The target is a bacterial MmcQ-like protein.

Target sequence: MNPNTTLHKYLINLPAALLDYPFGDDIHVYKVEGKVFAIYFEDAKSKRLNLKCDPVLAEQLRMVFSEVTPGYHMNKKHWNTVDLTGNLPQSEVFKQIDHSYALIVKKLPKAVKQRLRIQHEGLAWLS

Starting nanobody sequence (each chain is numbered sequentially, with no antibody numbering scheme): EVQLVESGGGVVQPGGSLRLSCAASGFTVSSYPMAWYRQAAGIERELIASISSYGNKGIVDSVKGRFTISRDNSENTMYLQMNSLRAEDTGLYYCARIDYSGPQPFYWGQGTLVTVSS

Every structure and binding effect described here is a computer prediction, not a measurement.

## Variant 1: P33L

The substitution P33L, in the binder's CDR1, gives higher predicted affinity than the starting design. Proline only grazes target Q60, whereas leucine reaches target V64, a hydrophobic pairing that plausibly explains the gain. Nearby, the hydrogen bond to target Q60 passes from binder S50 to binder Y37. This variant becomes the baseline, the best design so far, on which the next is built.

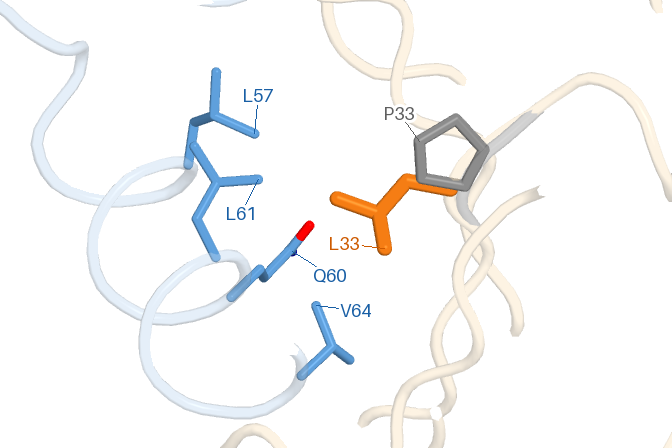
P33L beside target Q60 and V64, with the old side chain in gray, the new one in orange and target residues in blue. These views use one predicted model apiece and draw its polar contacts as dashes; the text follows the consensus of the predictions, so the two can differ.

## Variant 2: Y100G

With Y100G in CDR3, predicted affinity is lower than the baseline's. The tyrosine lies against target L57, L61, E92, K95 and Q96, and hydrogen-bonds to that same E92. Glycine keeps only the backbone hydrogen bond to target H99. A large ring with a polar tip seems well suited to this mix of greasy and charged helical residues, and the binder keeps Y100.

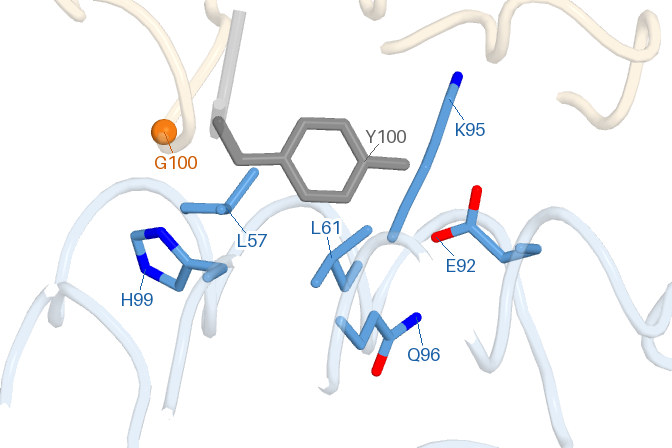
Y100G among target L57, L61, E92, K95, Q96 and H99.

## Variant 3: Y54D and I59Y

Pairing Y54D with I59Y in CDR2 lowers predicted affinity. Binder Y54 rests on target F65, P89 and E92, with hydrogen bonds to target S91 and the E92 backbone. Aspartate merely brushes target P89 and brings a negative charge into an acidic neighborhood. At binder position 59, either residue just skims target M63. The visible losses center on position 54, but the two effects cannot be separated. Neither substitution is kept.

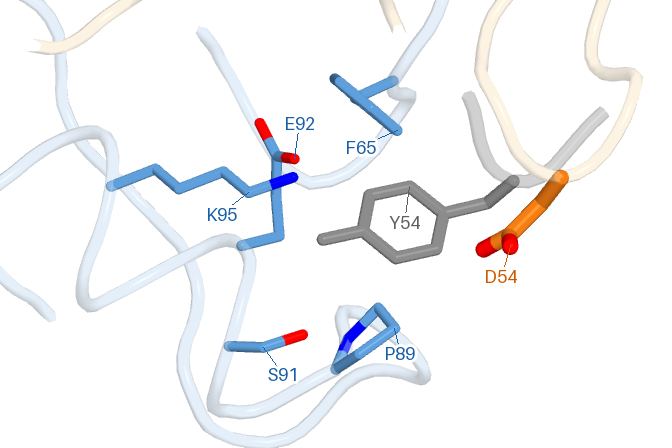
Y54D with target F65, P89, S91 and E92.

## Variant 4: Y54R and I98L

This variant combines Y54R in CDR2 with I98L in CDR3, and its predicted affinity is far lower. In the baseline, binder Y54 lies along target P89 and E92, while binder I98 leans on target Q60. The altered nanobody cannot be placed reliably on the target, so there are no new contacts to show which substitution does the harm. Both are dropped.

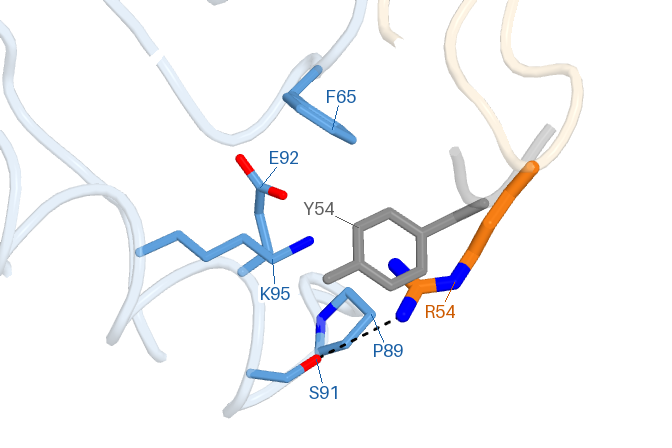
Y54R shown with target F65, P89, E92 and K95.

## Variant 5: S52M and Y54R

When S52M accompanies Y54R in CDR2, predicted affinity is again much lower. The small serine originally sits against target F65, which the tyrosine also touches. Two long, flexible side chains may fit this patch poorly, but the modelled complex is too uncertain to confirm that. The baseline stands.

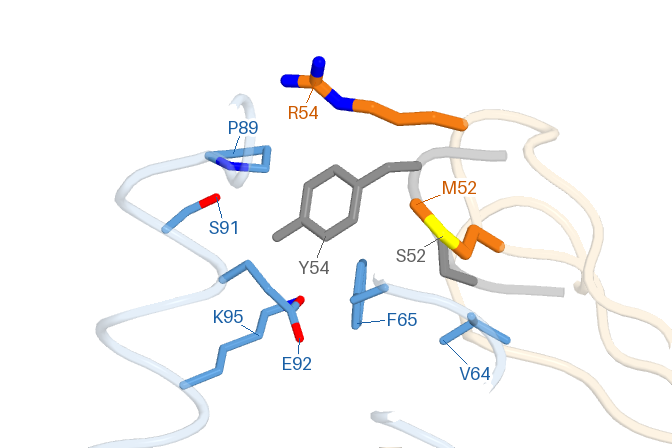
S52M and Y54R near target V64, F65, P89 and E92.

## Variant 6: G58W

Making G58W in CDR2 sends predicted affinity far lower. The glycine makes only glancing contact with target M63 and V64, and with tryptophan no dependable binding arrangement emerges. This baseline apparently accommodates the substitution poorly, though the contacts do not say why. Glycine stays.

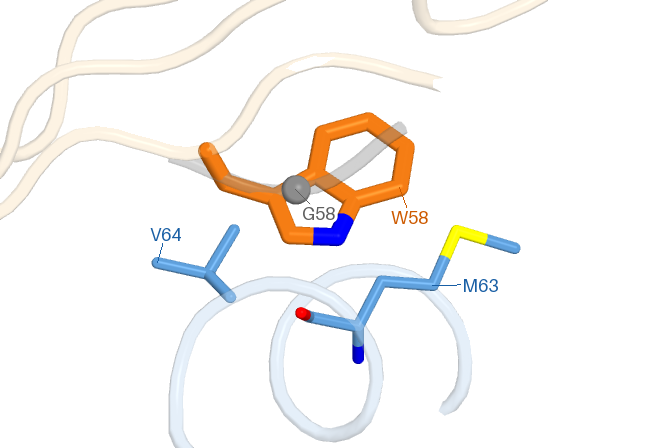
G58W next to target M63 and V64.

## Variant 7: N56L

N56L, also in CDR2, leaves predicted affinity much lower. Asparagine touches target V64 and F65, while leucine retains only F65. That is a modest change for so large a drop, especially beside hydrophobic residues that might seem to invite leucine. Perhaps asparagine's polar amide or its backbone preferences help shape the loop. The substitution is discarded.

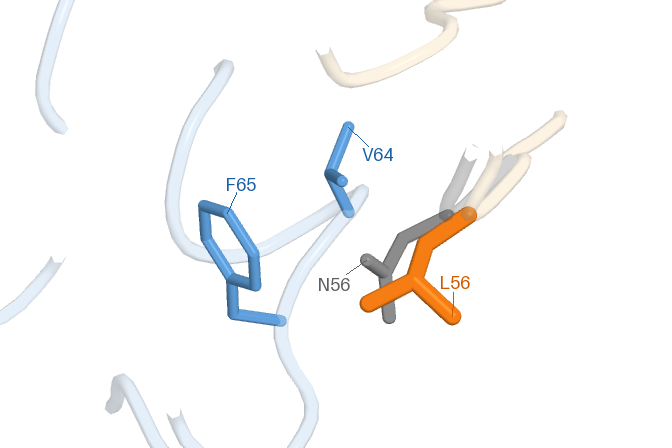
N56L alongside target V64 and F65.

## Variant 8: S52M

On its own, S52M in CDR2 yields far lower predicted affinity. Serine fits against target F65, and the methionine variant has no trustworthy placement, suggesting there is little room here. This substitution would be enough to account for the drop in variant 5, which therefore says little about Y54R. The binder retains S52.

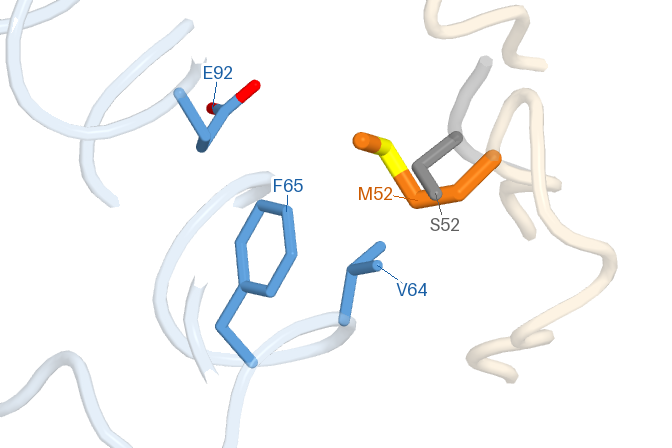
S52M with target V64, F65 and E92.

## Variant 9: S53D and K57I

Together, the CDR2 substitutions S53D and K57I make predicted affinity much higher. Binder S53 hardly reaches target K95, but aspartate forms a salt bridge with it, despite the like charge of target E92 close by. At binder position 57, lysine's faint contact with target M63 and V64 gives way to an isoleucine with no consistent partner. Binder S50 also regains its hydrogen bond to target Q60.

The salt bridge is an attractive explanation, although removing the lysine could matter too. Both substitutions enter the baseline.

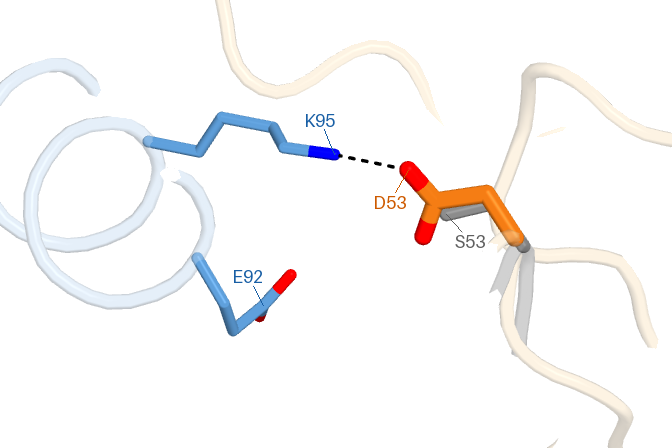
S53D beside target E92 and K95.

## Variant 10: N56V

With N56V in CDR2, predicted affinity is far lower than in the new baseline. Asparagine contacts target F65, while the valine variant cannot be positioned with confidence. Both leucine and valine have now fared badly here, supporting the idea that asparagine supplies something an aliphatic side chain cannot. Binder N56 remains.

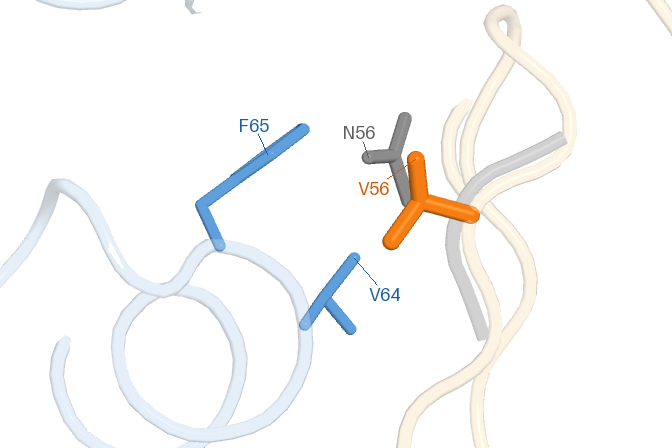
N56V near target V64 and F65, with the variant overlaid on the earlier design's pose.

## Variant 11: G102E and F106Q

Changing CDR3 with G102E and F106Q results in lower predicted affinity. The glycine lies just within reach of target H99 and A102, and the phenylalanine covers target V56 and L57. Neither replacement holds a lasting contact, and binder Y37 also loses touch with target V56. Taking a ring off a hydrophobic patch is a likely cost, though the glutamate may contribute. The pair is set aside.

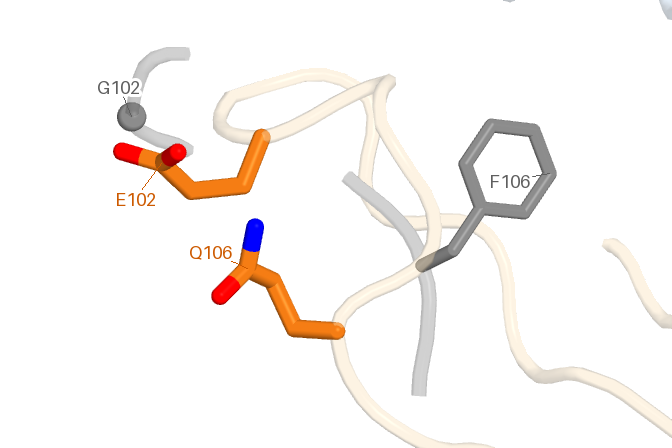
G102E and F106Q, with the old binder overlaid on the new pose and no target residue near enough to draw.

## Variant 12: Y54D and I57T

The combination of Y54D and I57T in CDR2 has much lower predicted affinity. Binder Y54 contacts target P89 and E92 and hydrogen-bonds to target S91, K95 and the E92 backbone. Aspartate keeps only a light touch on target P89, and its charge now sits beside binder D53, which may be unfavorable. Threonine grazes target M63 and V64, where isoleucine has no stable contact. Its share of the loss is unknown, and neither substitution carries forward.

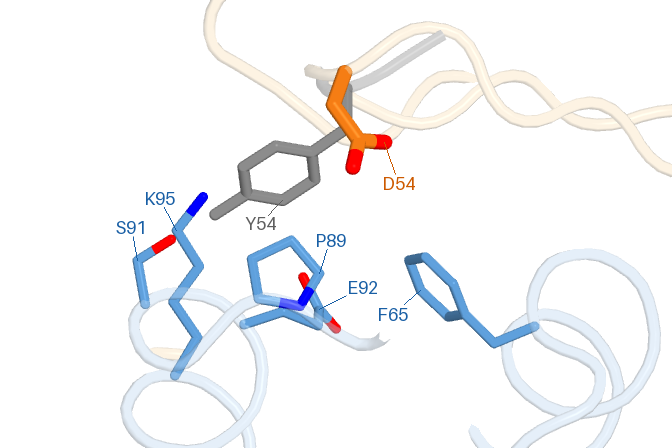
Y54D shown with target P89, S91, E92 and K95.

## Variant 13: P105L

Predicted affinity is higher with P105L in CDR3. Leucine meets the same target residues as proline: D54, L57 and H99. Elsewhere in the loop, binder S101 gains a hydrogen bond to the backbone of target H99, while binder P103 leaves target K106. Leucine may fill the site more snugly, or releasing proline's backbone constraint may let the loop settle. P105L joins the baseline.

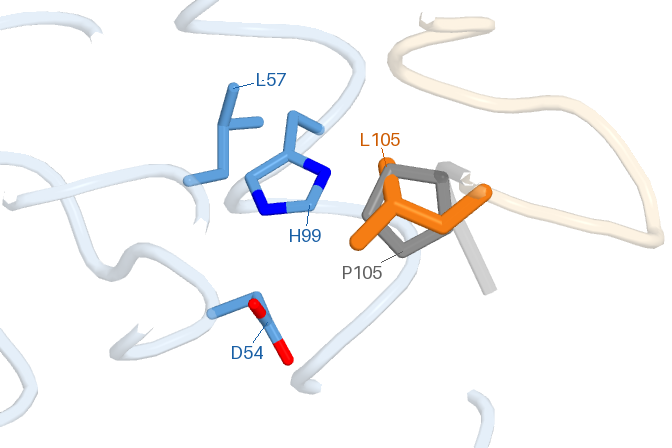
P105L against target D54, L57 and H99.

## Variant 14: G58W

On the current baseline, G58W in CDR2 leaves predicted affinity about the same. Where glycine scarcely meets target M63 and V64, tryptophan lies against both and hydrogen-bonds to the M63 backbone. Losses elsewhere, including binder S50's hydrogen bond to target Q60, may offset these gains, and the substitution is not adopted. The contrast with variant 6 suggests that its effect depends on the surrounding sequence.

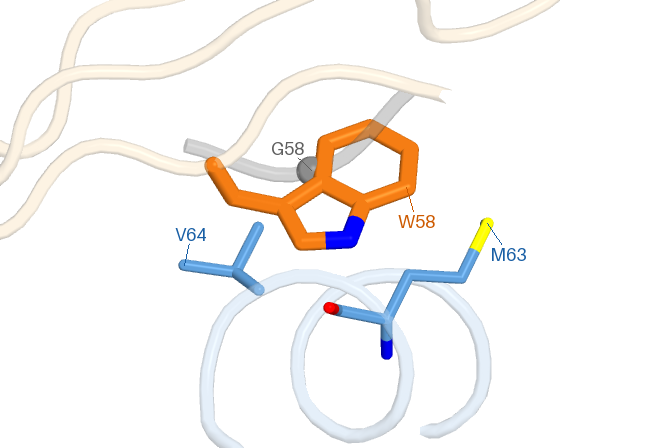
G58W with target M63 and V64.

## Variant 15: F106G

Removing a CDR3 side chain through F106G lowers predicted affinity. Phenylalanine rests on target V56, whereas glycine has no regular contact with the target. Binder Y37 also comes away from that valine, as in variant 11. This single substitution is more direct evidence that the ring is useful, probably as hydrophobic cover, so binder F106 stays.

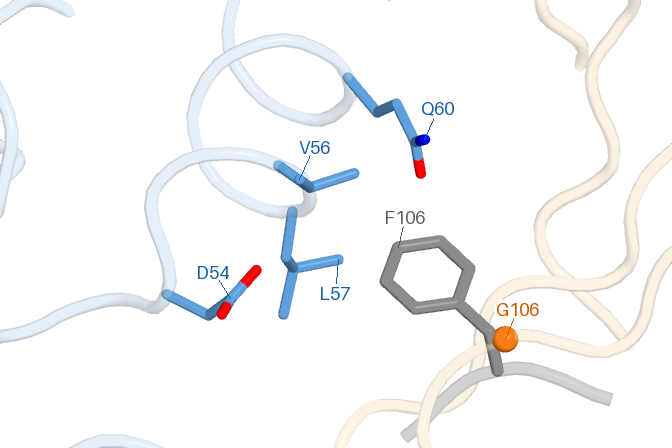
F106G near target D54, V56, L57 and Q60.

## Variant 16: D53Y and I59W

With D53Y and I59W in CDR2, predicted affinity is far lower. Tyrosine hydrogen-bonds to target E92 and K95 but gives up aspartate's salt bridge to that lysine. Tryptophan, like isoleucine, only skims target M63. Binder Y100 and S101 also lose their hydrogen bonds to target H99. Neutral hydrogen bonds may be a poor exchange for the charge pair, but either substitution could be responsible, and both are dropped.

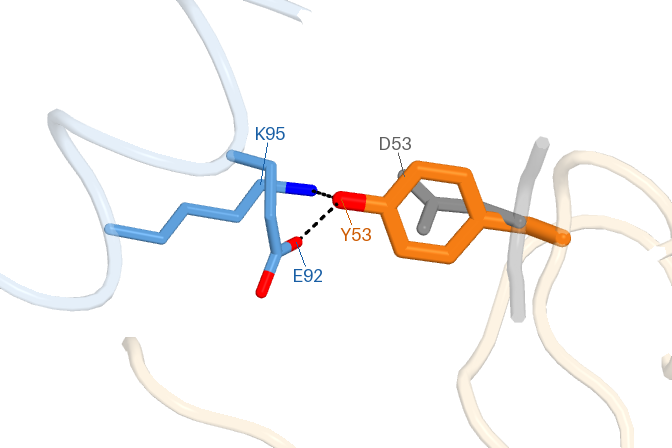
D53Y beside target E92 and K95.

## Variant 17: I57L

After I57L in CDR2, predicted affinity is essentially unchanged. Both side chains sit at the fringe of target M63 and V64, and no other contacts shift. The interface seems indifferent to where this peripheral side chain branches. The baseline keeps isoleucine.

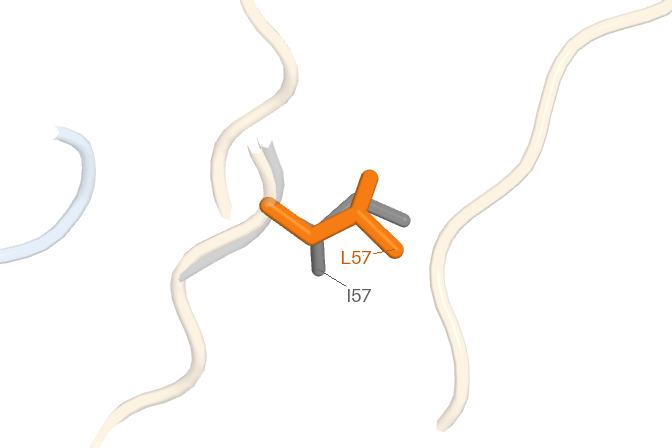
I57L, with no target residue close enough to be shown.

## Variant 18: L105W

Enlarging a CDR3 residue with L105W makes predicted affinity much lower. Tryptophan retains leucine's contacts with target D54 and H99 but trades target L57 for target L103. Binder I98 also loses target L57, and binder S101 loses its hydrogen bond to target H99. The bulky ring probably displaces the loop, and leucine is retained.

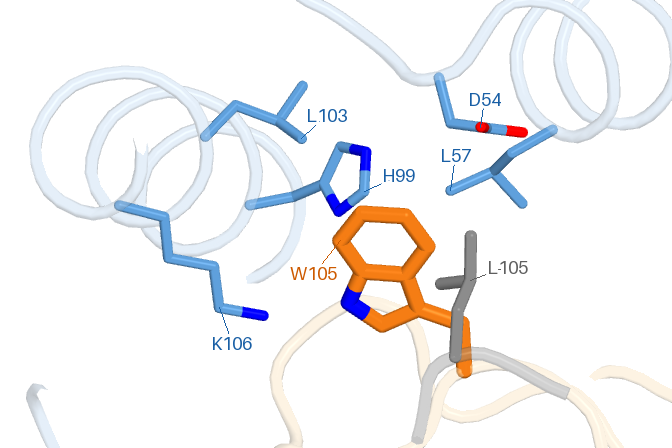
L105W among target D54, L57, H99, L103 and K106.

## The best design

Variant 13 is the best overall, carrying P33L, S53D, K57I and P105L. Its predicted affinity is far higher than the starting design's, and its interface is modelled with confidence.

Final sequence: EVQLVESGGGVVQPGGSLRLSCAASGFTVSSYLMAWYRQAAGIERELIASISDYGNIGIVDSVKGRFTISRDNSENTMYLQMNSLRAEDTGLYYCARIDYSGPQLFYWGQGTLVTVSS

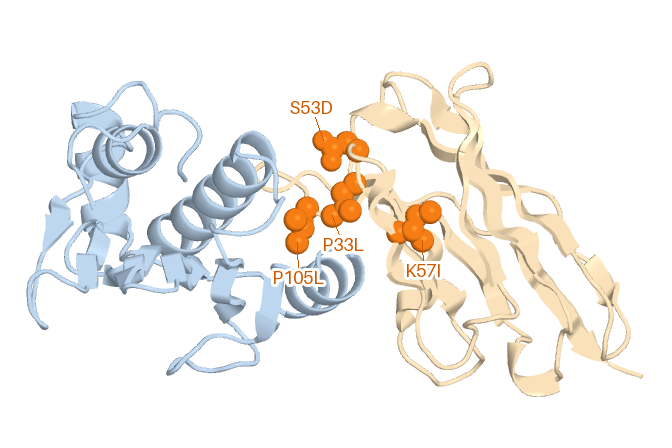
The whole final complex, with the target in pale blue, the binder in pale orange and side chains that differ from the start as orange spheres.

## What this target wants from a binder

The predictions favor well-sized hydrophobic side chains along the target helix bearing V56, L57 and V64. Binder F106, L105 and L33 meet those residues respectively, each supported by a single-substitution comparison. Binder Y100 adds a broad aromatic contact and a hydrogen bond to target E92. Around target Q60, binder Y37 and S50 supply hydrogen bonds while L47 and I98 supply packing, though none of these is varied alone.

In CDR2, the predictions favor a small serine at binder position 52 and asparagine at 56, both against target F65. The best designs also have aspartate at 53, paired with target K95, and tyrosine at 54, by target P89 and S91. Evidence for those two comes only from paired substitutions.

The predictions argue against stripping the rings from binder positions 100 and 106, and against methionine at 52, leucine or valine at 56, and tryptophan at 105. Tryptophan at 58 is neutral at best, while position 57 accepts isoleucine and leucine about equally. Added bulk appears to help only where it fits the existing interface.